A phenylalanine on a helix of the gamma-L-glutamyl-butirosin B gamma-glutamyl cyclotransferase from Devosia sp. offered a hydrophobic foothold in a site rich in acidic side chains. This enzyme was the target for a nanobody of 122 residues.

Target sequence: MTRLFVYGTLKRGCSNHAQLEGQRYLGPARTVAGYALYGLEGYPGLVRTGEGGDMVSGEVWEVDEQRLAKLDQFEGVDEGLYRRDAIGLEAPFDRDRVEAYHYLRGLEYRRKVSGDWVG

Starting nanobody: QVQLVESGGGSAQPGGSLRLSCAVSGSISIRMYIGWFRQAPGKQRELVARIFIGNGVINYADSVKGRFTISRDNGWNTVYLQSNSLKPEDSAVYYCNVRRLLAGTPESINYWGQGTQVTVSS

The predicted pose of the binder on its target:
Amino acid sequence: MTRLFVYGTLKRGCSNHAQLEGQRYLGPARTVAGYALYGLEGYPGLVRTGEGGDMVSGEVWEVDEQRLAKLDQFEGVDEGLYRRDAIGLEAPFDRDRVEAYHYLRGLEYRRKVSGDWVG
Amino acid sequence: QVQLVESGGGSAQPGGSLRLSCAVSGSISIRMYIGWFRQAPGKQRELVARIFIGNGVINYADSVKGRFTISRDNGWNTVYLQSNSLKPEDSAVYYCNVRRLLAGTPESINYWGQGTQVTVSS
């Protein structure tokens, strides 16, 4: 089982939430400062910015290995679109490893968007 | 790899309806279009309807707007085309298609089903 922070279309009420069907919702969460969301082709990309970065709102889910492999494919990990890696969260999710999909492609002509993705 | 199997084709009278289904197996991704094309004898294969998985946006060919509706289940395991008010001009082989957009390149990979025949009587 892996704890996964989701911040975009995988969230409850968002367009691709069904990709988490059968997985366990653990609760709402927010990153520590030092991240940003960028708008892509109708879905967001999370990047680590460090100083001057935002807090990003989302949810933590507990995901089994089979589903996690499917999510990696869905997020294009093998193509270098996203990388699944640790993310720094505020309490109560700050005591154990939580992972998220970090966007790896270029940000030229991309716009920074709200750290609270809706859609 | 994506595999696509169409069903639900057949014969209809003008004004009738058919519901096409596409069973989707394999890996889907956020950068995919999934939808329907058709090809009548002697004509080029043409888009009928498609959905972009990343944002859910749907596009229809002008010739089917208001008559055809594309839909899907929550997990993208099945994609449907509800084809209403059928006309003889709708007679064609209908193909399910997935177009995977590759990261960092304008290239794409297309996956096709084997097609299902729709025949509307004149």

In the starting model, that residue, the target's Phe74, lay against the nanobody's CDR1 and CDR2 loops. Residues are numbered sequentially along each chain, not by an antibody scheme. Nothing here was measured: the structures were predicted, and each edit's effect was inferred from those predictions. Each variant was made from, and compared with, the best design so far, called the baseline.

## Tyrosine at 30

The first variant changed isoleucine 30 to tyrosine in CDR1. Ile30 had rested against the target's Tyr43 and Phe74, sharing a backbone hydrogen bond with the latter. The edit was expected to hurt. No reliable pose emerged, but a broad, rigid ring may have fitted poorly beside the target's aromatics.

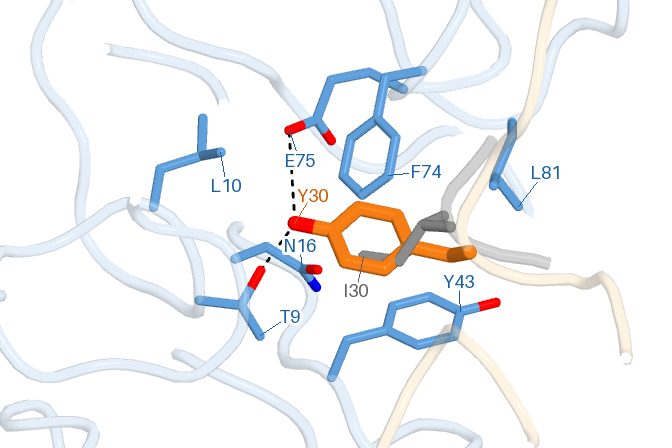
Isoleucine 30 (gray) to tyrosine (orange), with target residues including Tyr43 and Phe74 in blue. Each close-up shows one of several predicted models, with close polar atoms joined by dashes; the discussion ignores those that don't recur across predictions.

## Tyrosine at 27

Also in CDR1, serine 27 to tyrosine replaced a residue hydrogen-bonded to the target's Gln73. This was predicted to be neutral, and the baseline stood. Tyr27 leaned on Gln73 instead, apparently an even trade of hydrogen bonding for packing.

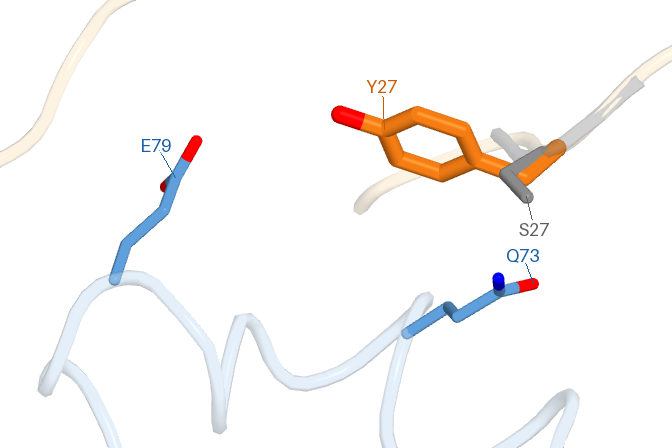
Serine 27 to tyrosine, with the target's Gln73 and Glu79.

## Asparagine at 102

Leucine 102 to asparagine altered a CDR3 residue with no consistent target contact. Predicted affinity decreased, and the nanobody's placement became uncertain. The contacts did not explain why.

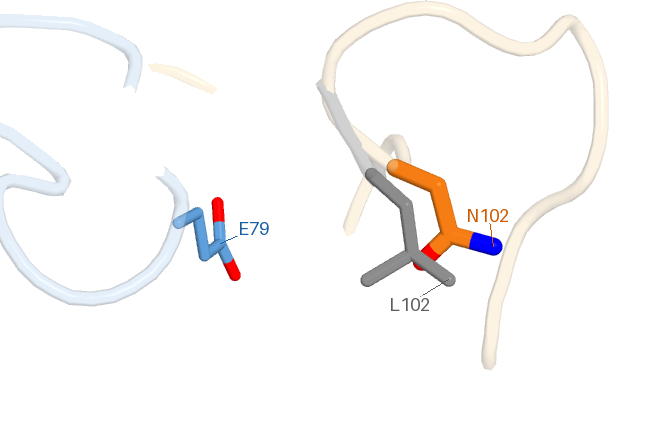
Leucine 102 to asparagine, with the target's Glu79.

## Threonine at 53

In CDR2, isoleucine 53 to threonine shrank a residue that touched the target's Phe74 and hydrogen-bonded through its backbone to the target's Asn16. The edit was predicted to be beneficial and entered the baseline.

Thr53 kept the backbone bond but left Phe74, while the nanobody's framework Asn74 gained a hydrogen bond to the target's Glu21. In CDR1, Ser27 lost its bond to Gln73, and Ile28 and Ser29 eased off Phe74. The smaller side chain may have let the nanobody settle differently.

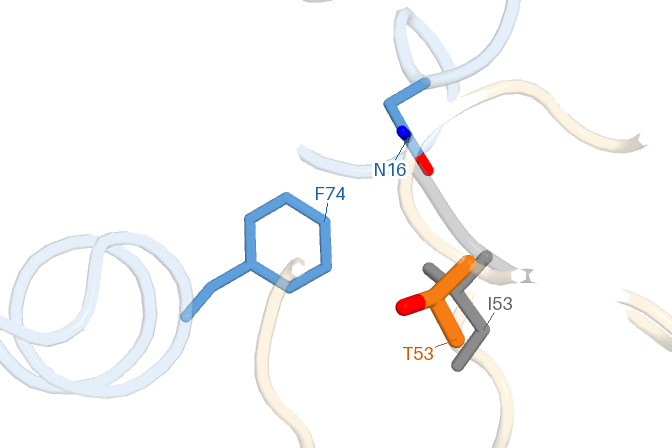
Isoleucine 53 to threonine, with the target's Asn16 and Phe74.

## Asparagine at 54, valine at 103

This variant combined glycine 54 to asparagine in CDR2 with alanine 103 to valine in CDR3. Gly54 had grazed the target's Thr9, Ser15, Asn16, Gly42 and Tyr43, and Ala103 its Glu79, Leu81 and Arg105. The variant was expected to be a much weaker binder and could not be placed reliably. Crowding at position 54 was plausible, though neither edit was tested alone.

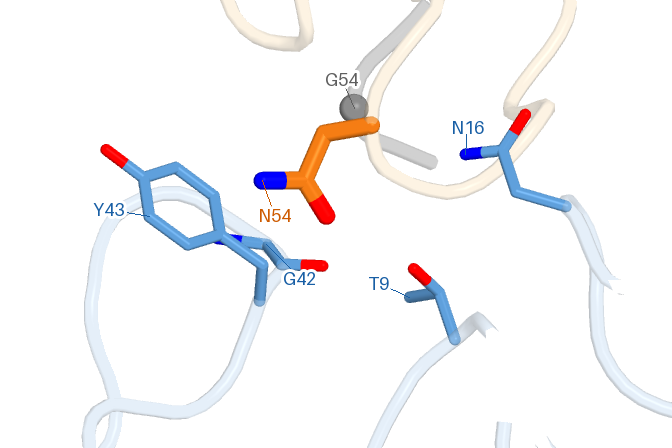
Glycine 54 to asparagine, with the target's Thr9, Asn16, Gly42 and Tyr43.

## Aspartate at 28, lysine at 100

Isoleucine 28 to aspartate in CDR1 came with arginine 100 to lysine in CDR3. Ile28 had brushed the target's Gln73 and Phe74, while Arg100 formed a salt bridge with its Glu79. Predicted affinity decreased sharply, leaving no dependable pose. A carboxylate near the hydrophobic Phe74 may have been costly, but this variant could not separate the edits.

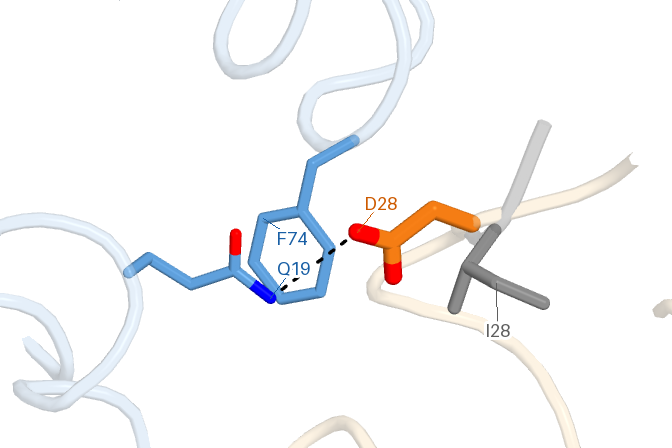
Isoleucine 28 to aspartate, with the target's Gln19 and Phe74.

## Proline at 54, glycine at 55

Glycine 54 to proline and asparagine 55 to glycine both fell in CDR2, where Gly54 had skimmed the target's loops and Asn55 lay against its Gly42. The pair was predicted to be strongly deleterious, and the binding geometry was unresolved. Proline restricts a backbone and glycine loosens it, so either could have distorted the loop.

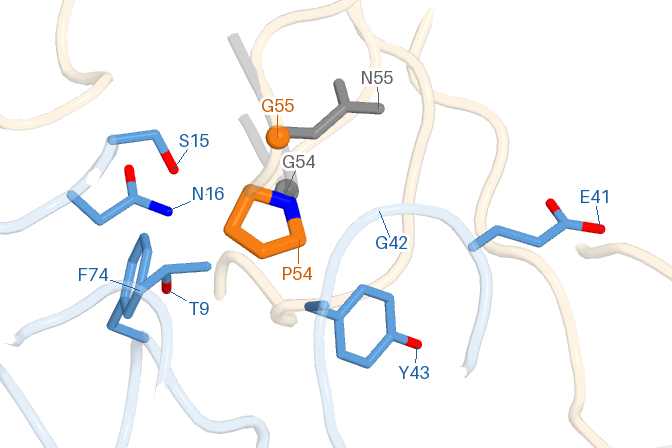
Glycine 54 to proline and asparagine 55 to glycine, with target residues including Ser15, Asn16 and Gly42.

## Arginine at 30

Isoleucine 30 to arginine changed the CDR1 residue nestled against the target's Tyr43 and Phe74. Predicted affinity increased, making this the baseline.

Arg30 preserved that packing and the backbone bond to Phe74. It also reached the target's Leu81, hydrogen-bonded to its Thr9 and formed a salt bridge with its Glu75. Unlike tyrosine, arginine has a flexible hydrocarbon stem and a charged tip, which probably suited this mixed surface. Elsewhere, the nanobody's Asn55 gained a backbone hydrogen bond to the target's Ser15, and the nanobody's Arg31 drew near the like charge of the target's Arg105.

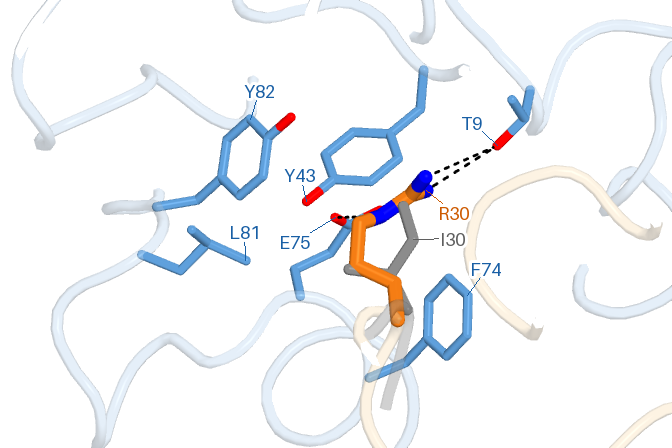
Isoleucine 30 to arginine, with target residues including Thr9, Tyr43, Phe74 and Glu75.

## Valine at 27, glycine at 31

Serine 27 to valine was paired with arginine 31 to glycine in CDR1. Ser27 had only skirted the target's Gln73, whereas Arg31 bridged to its Glu41 and touched its Leu81. Together the edits were expected to hurt.

Val27 stayed peripheral, and Gly31 merely grazed the target's Tyr43. The nanobody's Arg30 shifted its packing from Leu81 to Glu75, and its Trp76 lost a hydrogen bond to the target's Asn16. Losing the Glu41 salt bridge was a likely, but unisolated, cause.

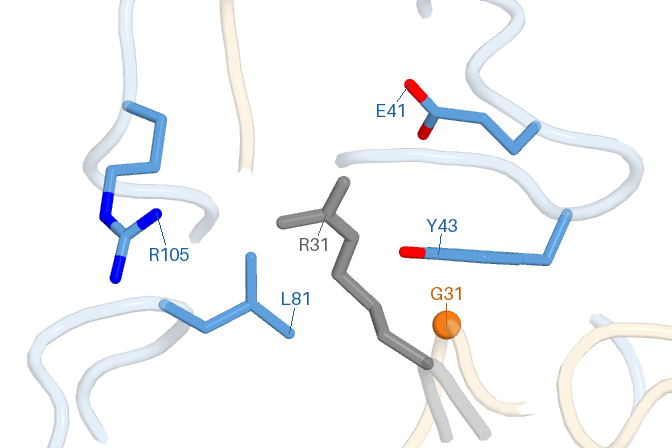
Arginine 31 to glycine, with the target's Glu41, Tyr43, Leu81 and Arg105.

## Aspartate at 27

Serine 27 to aspartate put a charge where CDR1 lightly met the target's Gln73. Predicted affinity was essentially unchanged, so serine stayed. Asp27 packed against Gln73 and hydrogen-bonded to it, but at the interface's edge such a bond may be worth little more than one to water.

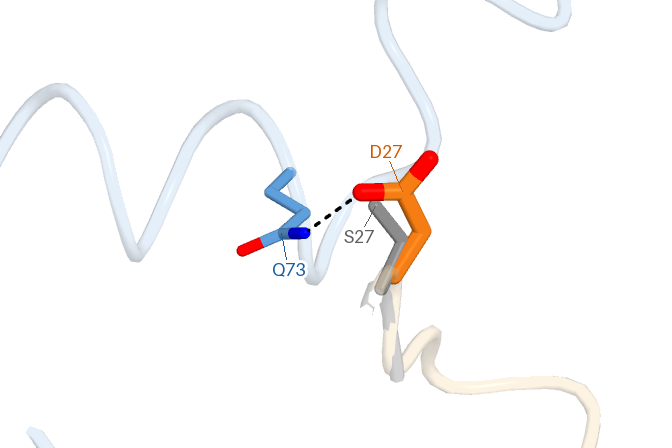
Serine 27 to aspartate, with the target's Gln73.

## Lysine at 29

Serine 29 to lysine lengthened a CDR1 residue in marginal contact with the target's Gln73, Phe74 and Glu79. The edit was expected to help and was carried forward.

Lys29 formed a salt bridge with the target's Asp78 and a hydrogen bond to the Gln73 backbone, suggesting that reach and positive charge suited this acidic stretch. Meanwhile, the nanobody's Arg31 moved away from the target's Arg105, and framework Trp76 lost its bond to the target's Asn16.

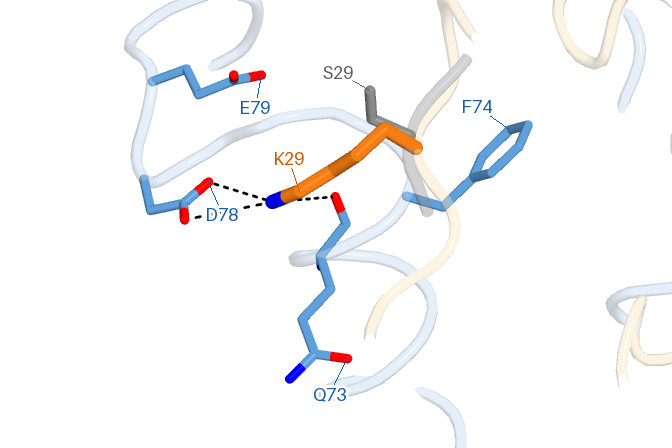
Serine 29 to lysine, with the target's Gln73, Phe74, Asp78 and Glu79.

## Tyrosine at 55

Asparagine 55 to tyrosine enlarged the CDR2 residue that touched the target's Gly42 and bonded through its backbone to the target's Ser15. The result was expected to be a far weaker binder. It had no trustworthy pose, perhaps because the ring found too little room against those loops.

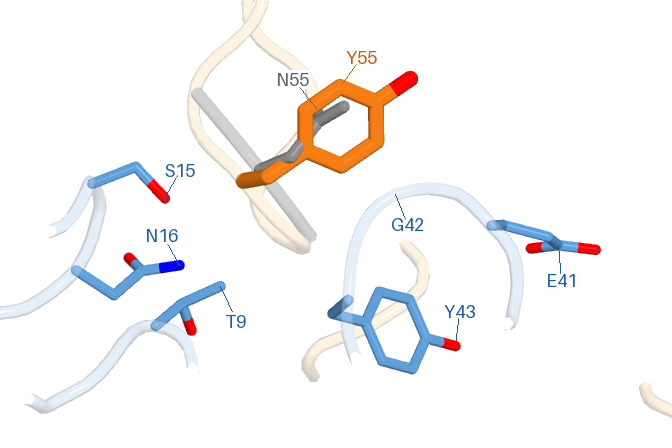
Asparagine 55 to tyrosine, with target residues including Ser15, Glu41 and Gly42.

## Methionine at 54

Glycine 54 to methionine added a flexible side chain where CDR2 passed close to the target's Asn16, Gly42 and Tyr43. On its own, this edit was predicted to be highly deleterious. The complex could not be modelled with confidence, hinting that the position needed glycine's small size or backbone freedom.

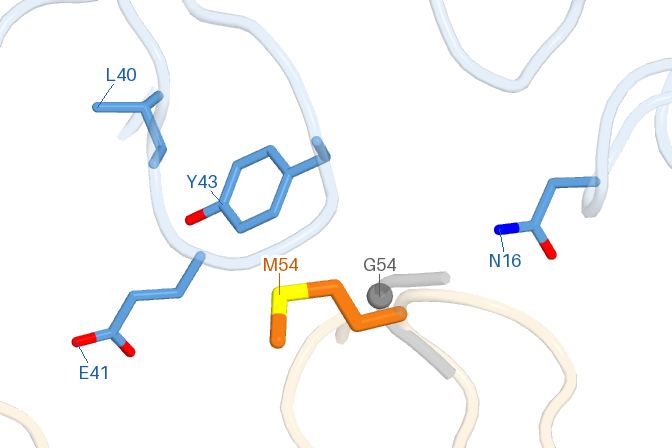
Glycine 54 to methionine, with the target's Asn16, Leu40, Glu41 and Tyr43.

## Phenylalanine at 54

Glycine 54 to phenylalanine placed a ring beside the same lightly touched target loops. Predicted affinity decreased steeply, again without a credible pose. Glycine's faint contacts probably did not signal spare room.

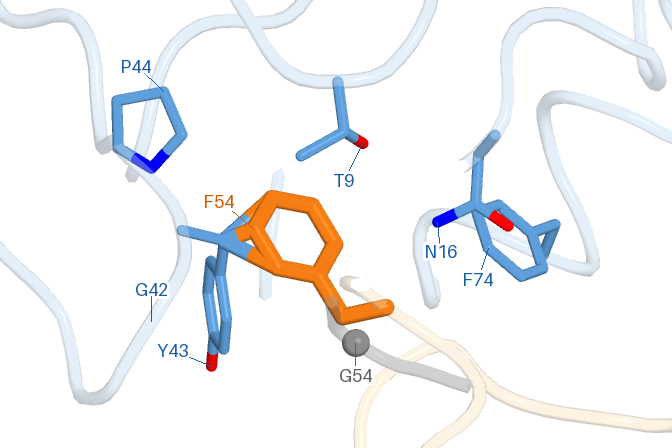
Glycine 54 to phenylalanine, with target residues including Asn16, Tyr43 and Phe74.

## Aspartate at 55

Asparagine 55 to aspartate kept the shape of the residue meeting the target's Ser15 and Gly42 but made it negative. This was expected to hurt badly. Asp55 retained both contacts, although the nanobody's Lys29 lost its bond to the target's Gln73, and Arg30 slipped off the target's Leu81. Repulsion from the target's nearby Glu41 may have contributed.

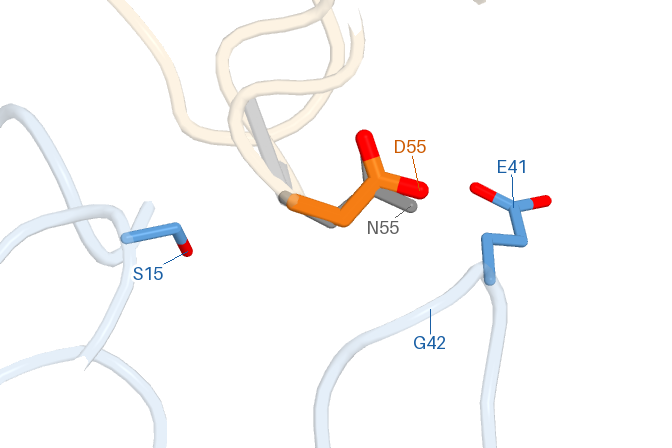
Asparagine 55 to aspartate, with the target's Ser15, Glu41 and Gly42.

## Serine at 55, lysine at 100

Asparagine 55 to serine accompanied arginine 100 to lysine. Asn55 had engaged the target's Ser15 and Gly42, and Arg100 its Glu79. The variant was expected to be a stronger binder, and both edits were kept.

Ser55 and Lys100 preserved those interactions. The nanobody's Phe52 left the target's Tyr43, and Arg31 in CDR1 again approached the target's Arg105. These contacts did not explain the gain, and neither edit could be credited alone. Lysine's acceptability here did point toward Asp28 as the problem in the earlier pairing.

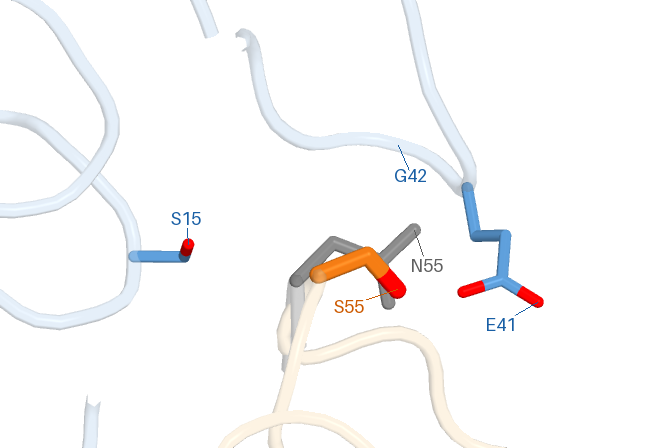
Asparagine 55 to serine, with the target's Ser15, Glu41 and Gly42.

## What the predictions favored

That variant was the best overall, carrying Lys29, Arg30, Thr53, Ser55 and Lys100. Its interface was modelled confidently, and it was expected to be a much stronger binder than the starting nanobody.

Final nanobody: QVQLVESGGGSAQPGGSLRLSCAVSGSIKRRMYIGWFRQAPGKQRELVARIFTGSGVINYADSVKGRFTISRDNGWNTVYLQSNSLKPEDSAVYYCNVRKLLAGTPESINYWGQGTQVTVSS

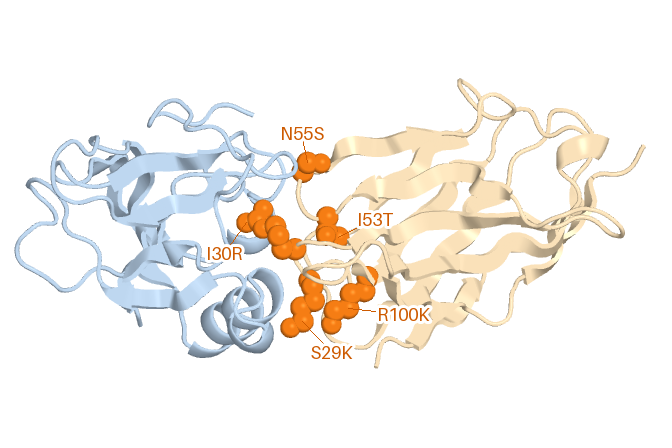
The final complex, with the target in pale blue, the nanobody in pale orange and the changed side chains as orange spheres.

The predictions favored long, positive side chains facing the target's acids: Lys29 with Asp78, Arg30 with Glu75, Arg31 with Glu41, and lysine or arginine at 100 with Glu79. Arg30 also supplied packing against the target's Tyr43, Phe74 and Leu81.

In CDR2, they favored small, uncharged residues after Phe52, with Thr53, Gly54 and Ser55 holding the backbone close to the target's Ser15 and Asn16. Framework Arg72 and Asn74 added hydrogen bonds to the target's Ser15 and Glu21.

Single edits at nanobody position 27 brought no predicted gain. The models argued against replacing Gly54, and against tyrosine at 30, tyrosine or aspartate at 55, and asparagine at 102. Less certainly, since they came in paired edits, aspartate at 28 and glycine at 31 were also disfavored.